# Reshaping a minibinder for Rhizobium meliloti dTTP/UTP pyrophosphatase

Target: MAVTKKLILASGSPRRVELLAQAGIEPARLMPMDLDETPKRSEHPRSLARRLSAEKAKAALSAITGDPAWDGSYILAADTVVCVGRRILPKPELVSEASSALHLLSGRSHRVYTGICLVTPDRTLRQKVIDTKVRFKRLSTLDIESYLASGQWRGKAGGYGIQGIAGGFVVKLVGSYTNVVGLPLYETVNLLVGEGYDVHDRWLEG

Starting binder: GMTEEEKKQKAADDFMREFLDILEEEFAIVRRLIRAGTEDSLREAARLLPLLGRMTPLYLRAYPEMQ

Modelled complex:
């Protein structure tokens, strides 16, 4: 039976939806999974990104198990962790948390880890963790106060979004820009293509 | 502490807030592009608007499942 293969994105992130769209990939469904994202004791940020992306993918898989509408679907999950050494900088809920994160990042290099996990149509898990090193300029008080007033820190691990004003804080980036945005496109596309997801015909359709 | 019901509602609210924030940002960009009125700026607006339209049903379909 020839059926259009469907992609479920186990994430609510609009930036991940936009990134996939840039590569010609449109999810058929979003399934953000409400999981406990608390790091385990002494858990390395890389391990956290790997574990949470896998847990999100497995939770979405469990939620669709037994539903014939989703037989043969792909499930993609991702989780992005911003850190200085082993210190994780989560999504701030308060402006004071965002301020603290920016002060910590000022004039310093930090790392962004994104774990991706793909559940294939035959329900095999494929995982990768992608890191990127980001160096910020030293941020003046005006830089920090103005950035916080812009609101662009909201909902962003590390207290910043690289696509906006904070892109001007970046002195050097070693790795993947899209990884810092929230979904490493090179690795994600390669993983999907390697598991039989047809991306190239979408590019020809223009 | 928050109850499980309150945590669930907060997650749903955050989900929609993130999407609405993106819409506000992207509509501001589109408005600027249309006001510029060049062939290139209008072509870019014509690419961006349909994307926002395609994103919307994804969020509207997912939101009730989080309630």
């Amino acid at each position: 039976m020839a059926v259009t293969k469907k992609l479920i994105l186990a994430s609510g992130s609009p930036r991940r939806v936009e990134l996939l769209a840039q590569a010609g990939i449109e999810p058929a469904r979003l399934m953000p999974m409400d999981l406990d994202e608390t790091p385990k004791r002494s858990e390395h940020p890389r391990s956290l990104a790997r574990r949470l992306s896998a847990e999100k993918a497995k939770a979405a898989l469990s939620a669709i198990t037994g539903d014939p509408a989703w037989d043969g679907s792909y499930i993609l999950a991702a989780d992005t962790v911003v850190c200085v050494g082993r210190r994780i900088l989560p999504k701030p809920e308060l402006v004071s948390e965002a301020s603290s994160a920016l002060h910590l990042l000022s004039g310093r290099s930090h790392r962004v880890y994104t774990g991706i996990c793909l559940v294939t149509p035959d329900r095999t898990l494929r995982q990768k963790v992608i890191d990127t090193k980001v160096r910020f300029k030293r941020l003046s008080t005006l830089d920090i106060e103005s950035y916080l007033a812009s609101g662009q820190w909201r909902g962003k691990a590390g207290g910043y979004g690289i696509q906006g004003i904070a892109g001007g804080f970046v002195v050097k980036l070693v790795g993947s820009y899209t990884n810092v945005v929230g979904l490493p496109l090179y690795e994600t596309v390669n993983l999907l293509v390697g598991e039989g997801y047809d991306v190239h015909d979408r590019w020809l359709e223009g | 502490g928050m109850t499980e019901e309150e945590k669930k509602q907060k997650a749903a609210d955050d989900f929609m807030r993130e999407f609405l924030d993106i819409l506000e940002e992207e509509f501001a960009i589109v408005r600027r592009l249309i006001r510029a009125g060049t062939e290139d700026s209008l072509r870019e607006a014509a690419r961006l608007l349909p994307l926002l339209g395609r994103m919307t049903p994804l969020y509207l379909r997912a939101y009730p499942e989080m309630q």

The target site has a largely nonpolar patch (G12, P14, V17, L30, P32) bordered by charges (R15, E18, E26, R29, D34, E93). The 67-residue binder meets it with two helices. All structures and binding effects here are computed rather than measured. Each step starts from, and is compared with, the best design so far.

## Step 1: I to T at position 22, E to Y at 26, Y to W at 59, R to L at 61

Q: On binder helix 1, I22 touches target P14 and R15, and E26 sits near target E18. On helix 2, Y59 lies against the nonpolar patch, hydrogen-bonding to target G12's backbone, while R61 grazes target A28. Are these replacements favorable?

A: No, predicted binding is far worse, with no reliable placement. Disturbing Y59 may matter, but no replacement is isolated.

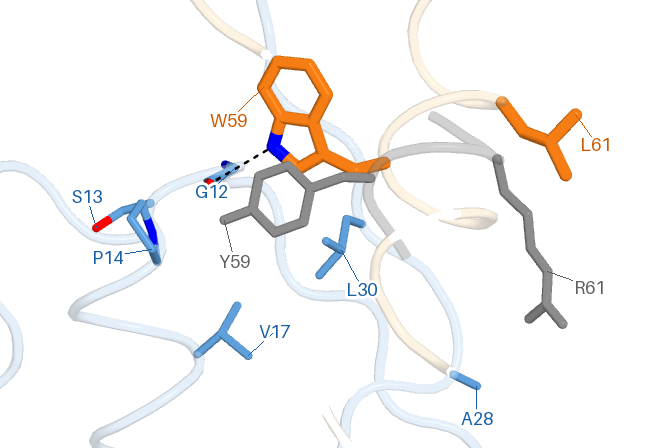
Y to W at position 59 and R to L at 61 (old gray, new orange), with target G12, P14, A28 and L30 in blue. The close-ups each come from a single predicted structure, whose polar contacts are dashed; the discussion ignores those that don't recur across predictions.

## Step 2: K to Y at position 10, F to M at 19, L to I at 58

Q: In the binder, K10 pairs with target E93, F19 brushes target P14, and L58 rests on target L30. Worth changing?

A: Probably not; binding is predicted to fall sharply. The binder's position becomes too uncertain for contacts to explain why.

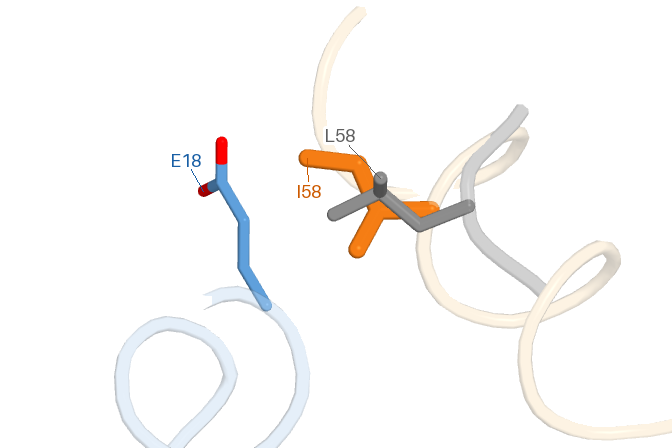
L to I at position 58 near target E18, with the old binder overlaid on the new pose.

## Step 3: K to H at position 10

Q: What would you expect from replacing only binder K10, the helix 1 partner of target E93?

A: Expect roughly unchanged binding. Histidine makes no lasting contact, suggesting that this salt bridge is dispensable. The starting design stays.

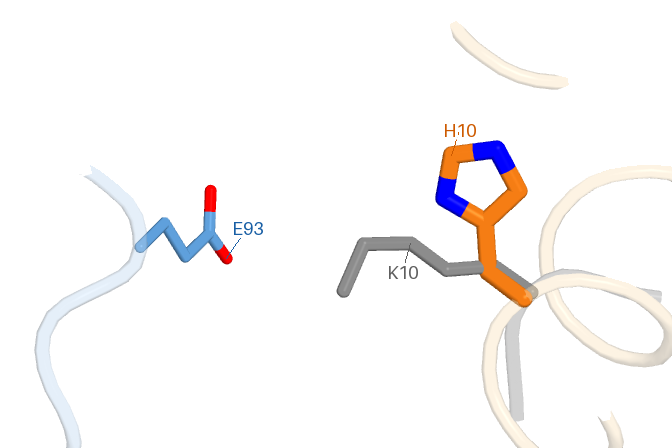
K to H at position 10, with target E93.

## Step 4: F to T at position 15, E to K at 26, Y to Q at 59, M to N at 66

Q: Binder F15, Y59 and M66 cover the nonpolar patch, and binder E26 faces target E18. Does this make a better or worse binder?

A: A far worse one, by prediction, with no convincing docked arrangement. Three smaller, polar side chains probably sacrifice hydrophobic packing.

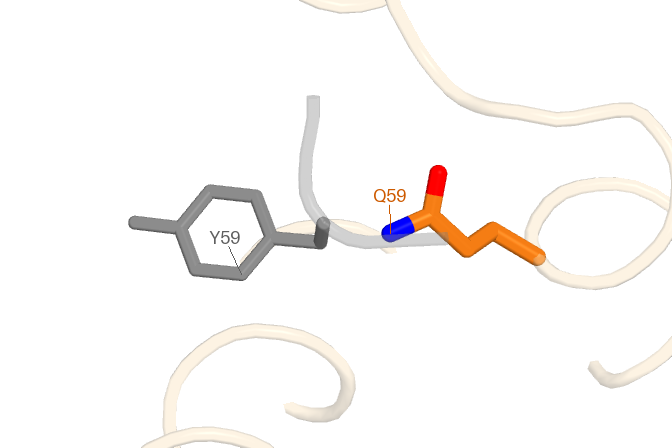
Y to Q at position 59, with the old binder overlaid on the new pose.

## Step 5: E to W at position 65

Q: Binder E65, on helix 2, forms a salt bridge with target R29. Should this replacement go into affinity maturation?

A: No; it severely undermines modelled binding and leaves the pose uncertain. The lost charge pair, the added bulk or both could be responsible.

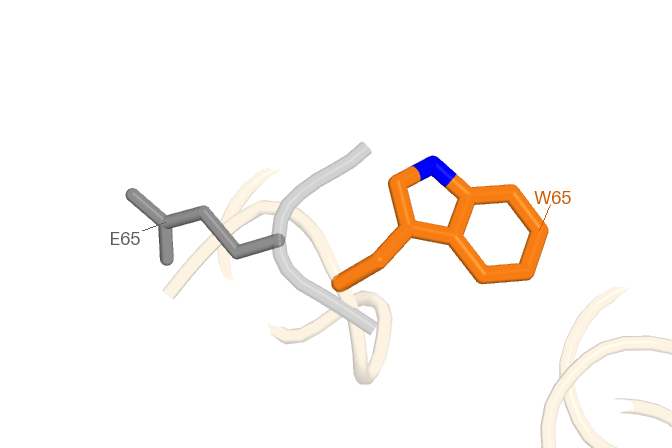
E to W at position 65, with the old binder overlaid on the new pose.

## Step 6: E to R at position 26

Q: Binder E26 sits near target E18, also negative. What is the predicted consequence?

A: Improvement. Binder R26 forms a salt bridge with target E18, which binder I22 now also touches. Turning repulsion into attraction likely explains the gain, and R26 is kept.

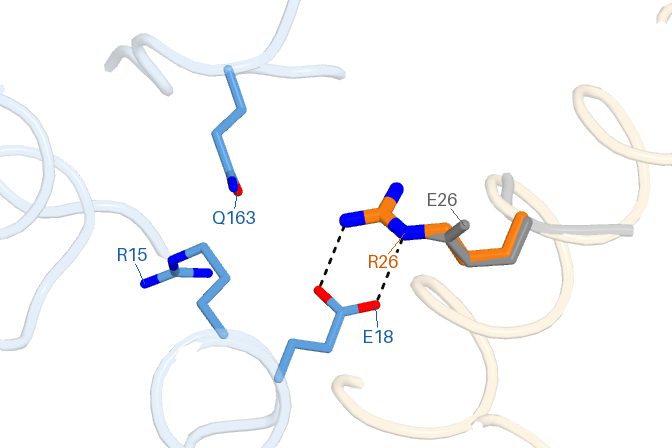
E to R at position 26, with target R15, E18 and Q163.

## Step 7: K to N at position 8, F to T at 15, F to M at 19, R to S at 54

Q: Binder K8 and F19 only skim the target. Binder F15 covers target G12, L30 and P32, and binder R54 pairs with target E26. Is this change favorable?

A: No, it is predicted to be highly unfavorable, and no dependable pose emerges. Losing the ring at 15 or the charge at 54 is a plausible cause.

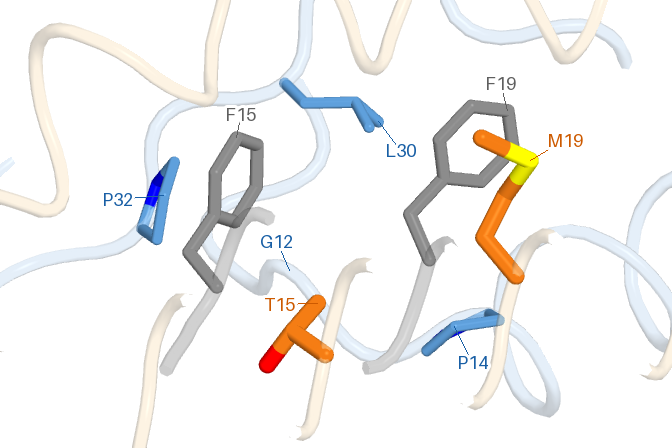
F to T at position 15 and F to M at 19, with target G12, P14, L30 and P32.

## Step 8: K to R at position 7, F to M at 15, I to F at 22

Q: Along binder helix 1, K7 grazes target D34, F15 covers the nonpolar patch, and I22 meets target P14 and E18. Worth trying?

A: Probably, yes. A gain is predicted, and all three carry forward. Binder F22 spans target P14, R15 and E18, while binder M15 touches target G12 and binder R7 remains peripheral. The ring's broader packing may help, though its contribution is not isolated.

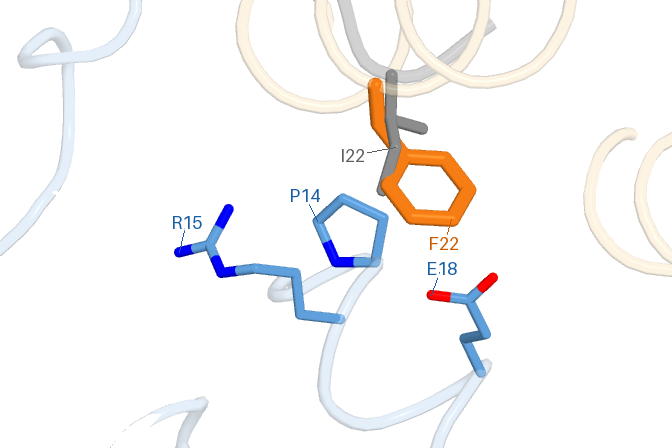
I to F at position 22, with target P14, R15 and E18.

## Step 9: F to Y at position 22

Q: Binder F22 lies across target P14, R15 and E18. What would you expect from adding a hydroxyl?

A: Expect weaker binding, so F22 stays. Tyrosine retains those contacts and even hydrogen-bonds to target E18, but binder E18 loses its salt bridge with target R15. That loss, or the cost of stripping water from the hydroxyl, may outweigh the new bond.

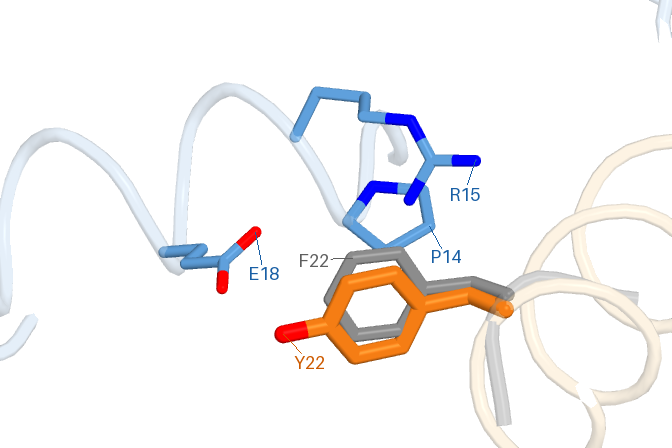
F to Y at position 22, with target P14, R15 and E18.

## Step 10: K to Q at position 8, A to L at 11, E to D at 18, P to A at 50

Q: Binder A11 touches target D34, and binder E18 meets target P14 and R15. Binder K8 and P50 lack persistent contacts. A better or worse binder?

A: Neither; predicted binding stays comparable, and nothing is kept. Binder L11 reaches target P32, M33 and D34, and binder D18 preserves glutamate's contacts. Packing lost by binder L51 and R61 may offset the additions.

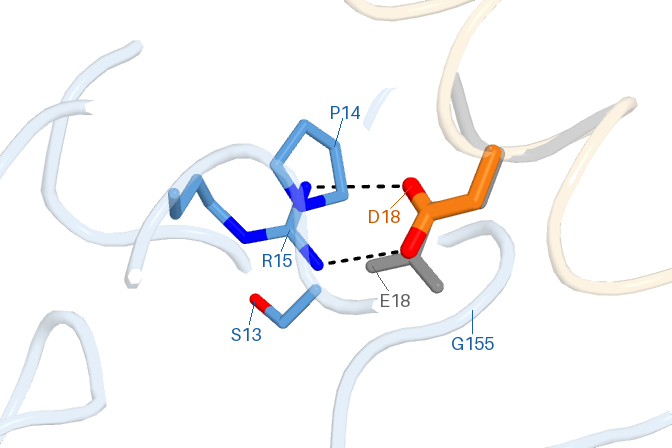
E to D at position 18, with target P14 and R15.

## Step 11: K to Q at position 8, E to D at 18, L to Q at 60

Q: Binder E18 pairs with target R15, while binder K8 and L60 have no steady partners. Should these replacements enter affinity maturation?

A: Optional; modelled binding seems unaffected, and they are left out. The shorter acid still reaches target R15, so the exchange probably changes little.

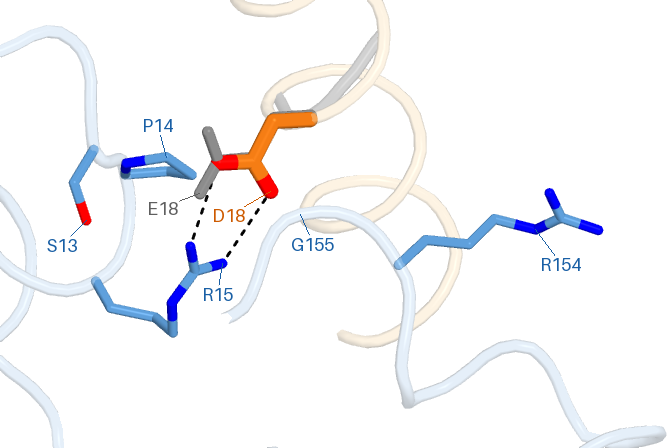
E to D at position 18, with target P14, R15 and R154.

## Step 12: A to L at position 11, E to D at 18, P to A at 50, P to K at 64

Q: Binder A11 meets target D34, and binder E18 meets target P14 and R15. Neither helix 2 proline holds a target contact. Briefly, what is the predicted consequence?

A: Slight improvement, and all four are kept. Binder L11 again reaches target P32 and M33, and binder Y59 gains a hydrogen bond to target S13's backbone. Unlike step 10, this variant retains K8 and replaces P64. Binder K64 finds no steady partner, so any benefit may come through the helix backbone.

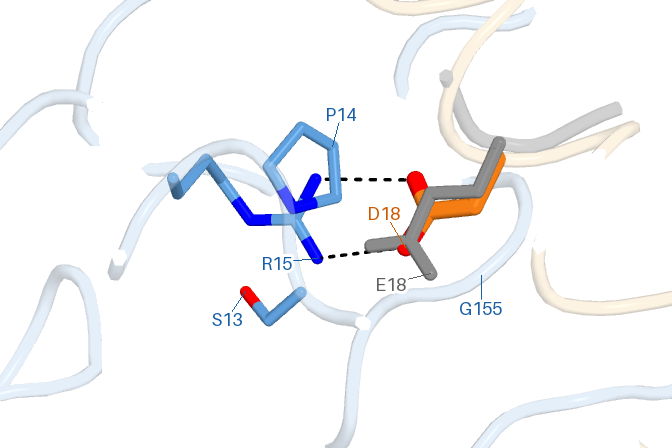
E to D at position 18, with target S13, P14 and R15.

## Step 13: L to V at position 11, F to Y at 19, R to H at 26, L to W at 58

Q: Binder L11 covers target P32 to D34, F19 skims target P14, R26 bonds with target E18 and Q163, and L58 touches target L30. Is this combination favorable?

A: No, predicted binding is far worse, although binder W58 touches more of the target. Binder H26 offers target E18 a hydrogen bond instead of a salt bridge, V11 loses target M33, and D18 no longer pairs with target R15. These losses may share the blame.

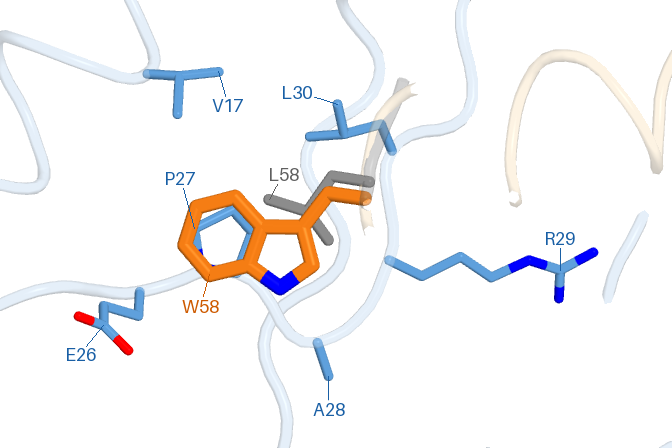
L to W at position 58, with target V17, E26, P27 and L30.

## Step 14: F to Y at position 19

Q: Binder F19 makes only glancing contact with target P14. Worth replacing on its own?

A: Not for binding; little change is expected, and F19 stays. Tyrosine remains just as peripheral, suggesting that the other replacements drive the decline in step 13.

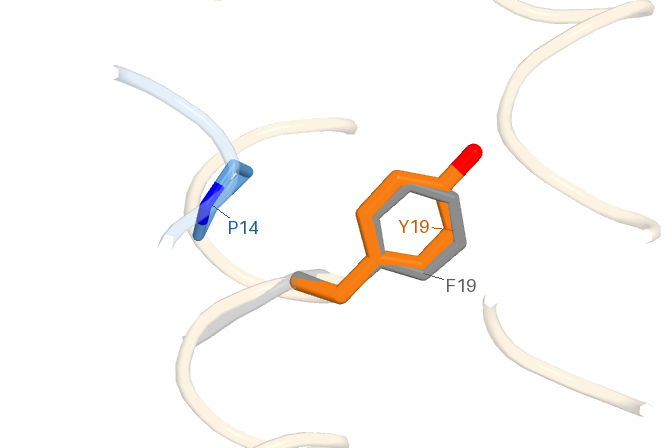
F to Y at position 19, with target P14.

## What the predictions favor

The best design overall comes from step 12. It combines the replacements of steps 6, 8 and 12 and is predicted to bind far better than the start, with a confidently modelled interface.

Final binder: GMTEEERKQKLADDMMRDFLDFLEERFAIVRRLIRAGTEDSLREAARLLALLGRMTPLYLRAYKEMQ

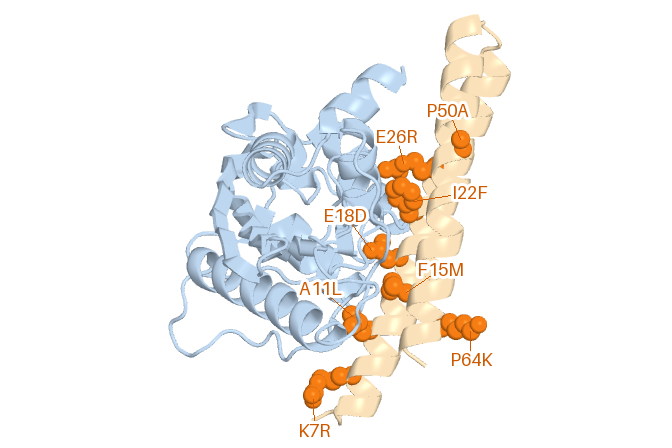
The final complex, with the target pale blue, the binder pale orange and changed side chains as orange spheres.

The predictions favor hydrophobic cover from binder L11, M15, F22, M55, L58, Y59 and M66, with Y59 also hydrogen-bonding to the target backbone. Around this core they favor complementary charges: binder R26 opposite target E18, binder E65 opposite target R29, binder R54 opposite target E26, and an acid at binder position 18 opposite target R15. Single replacements give the clearest support for F22, R26 and E65.

On the binder, they argue against glutamate at 26, tyrosine at 22 and tryptophan at 65. Small polar residues at 15, 54 or 59 also look risky, though they appear only alongside other replacements.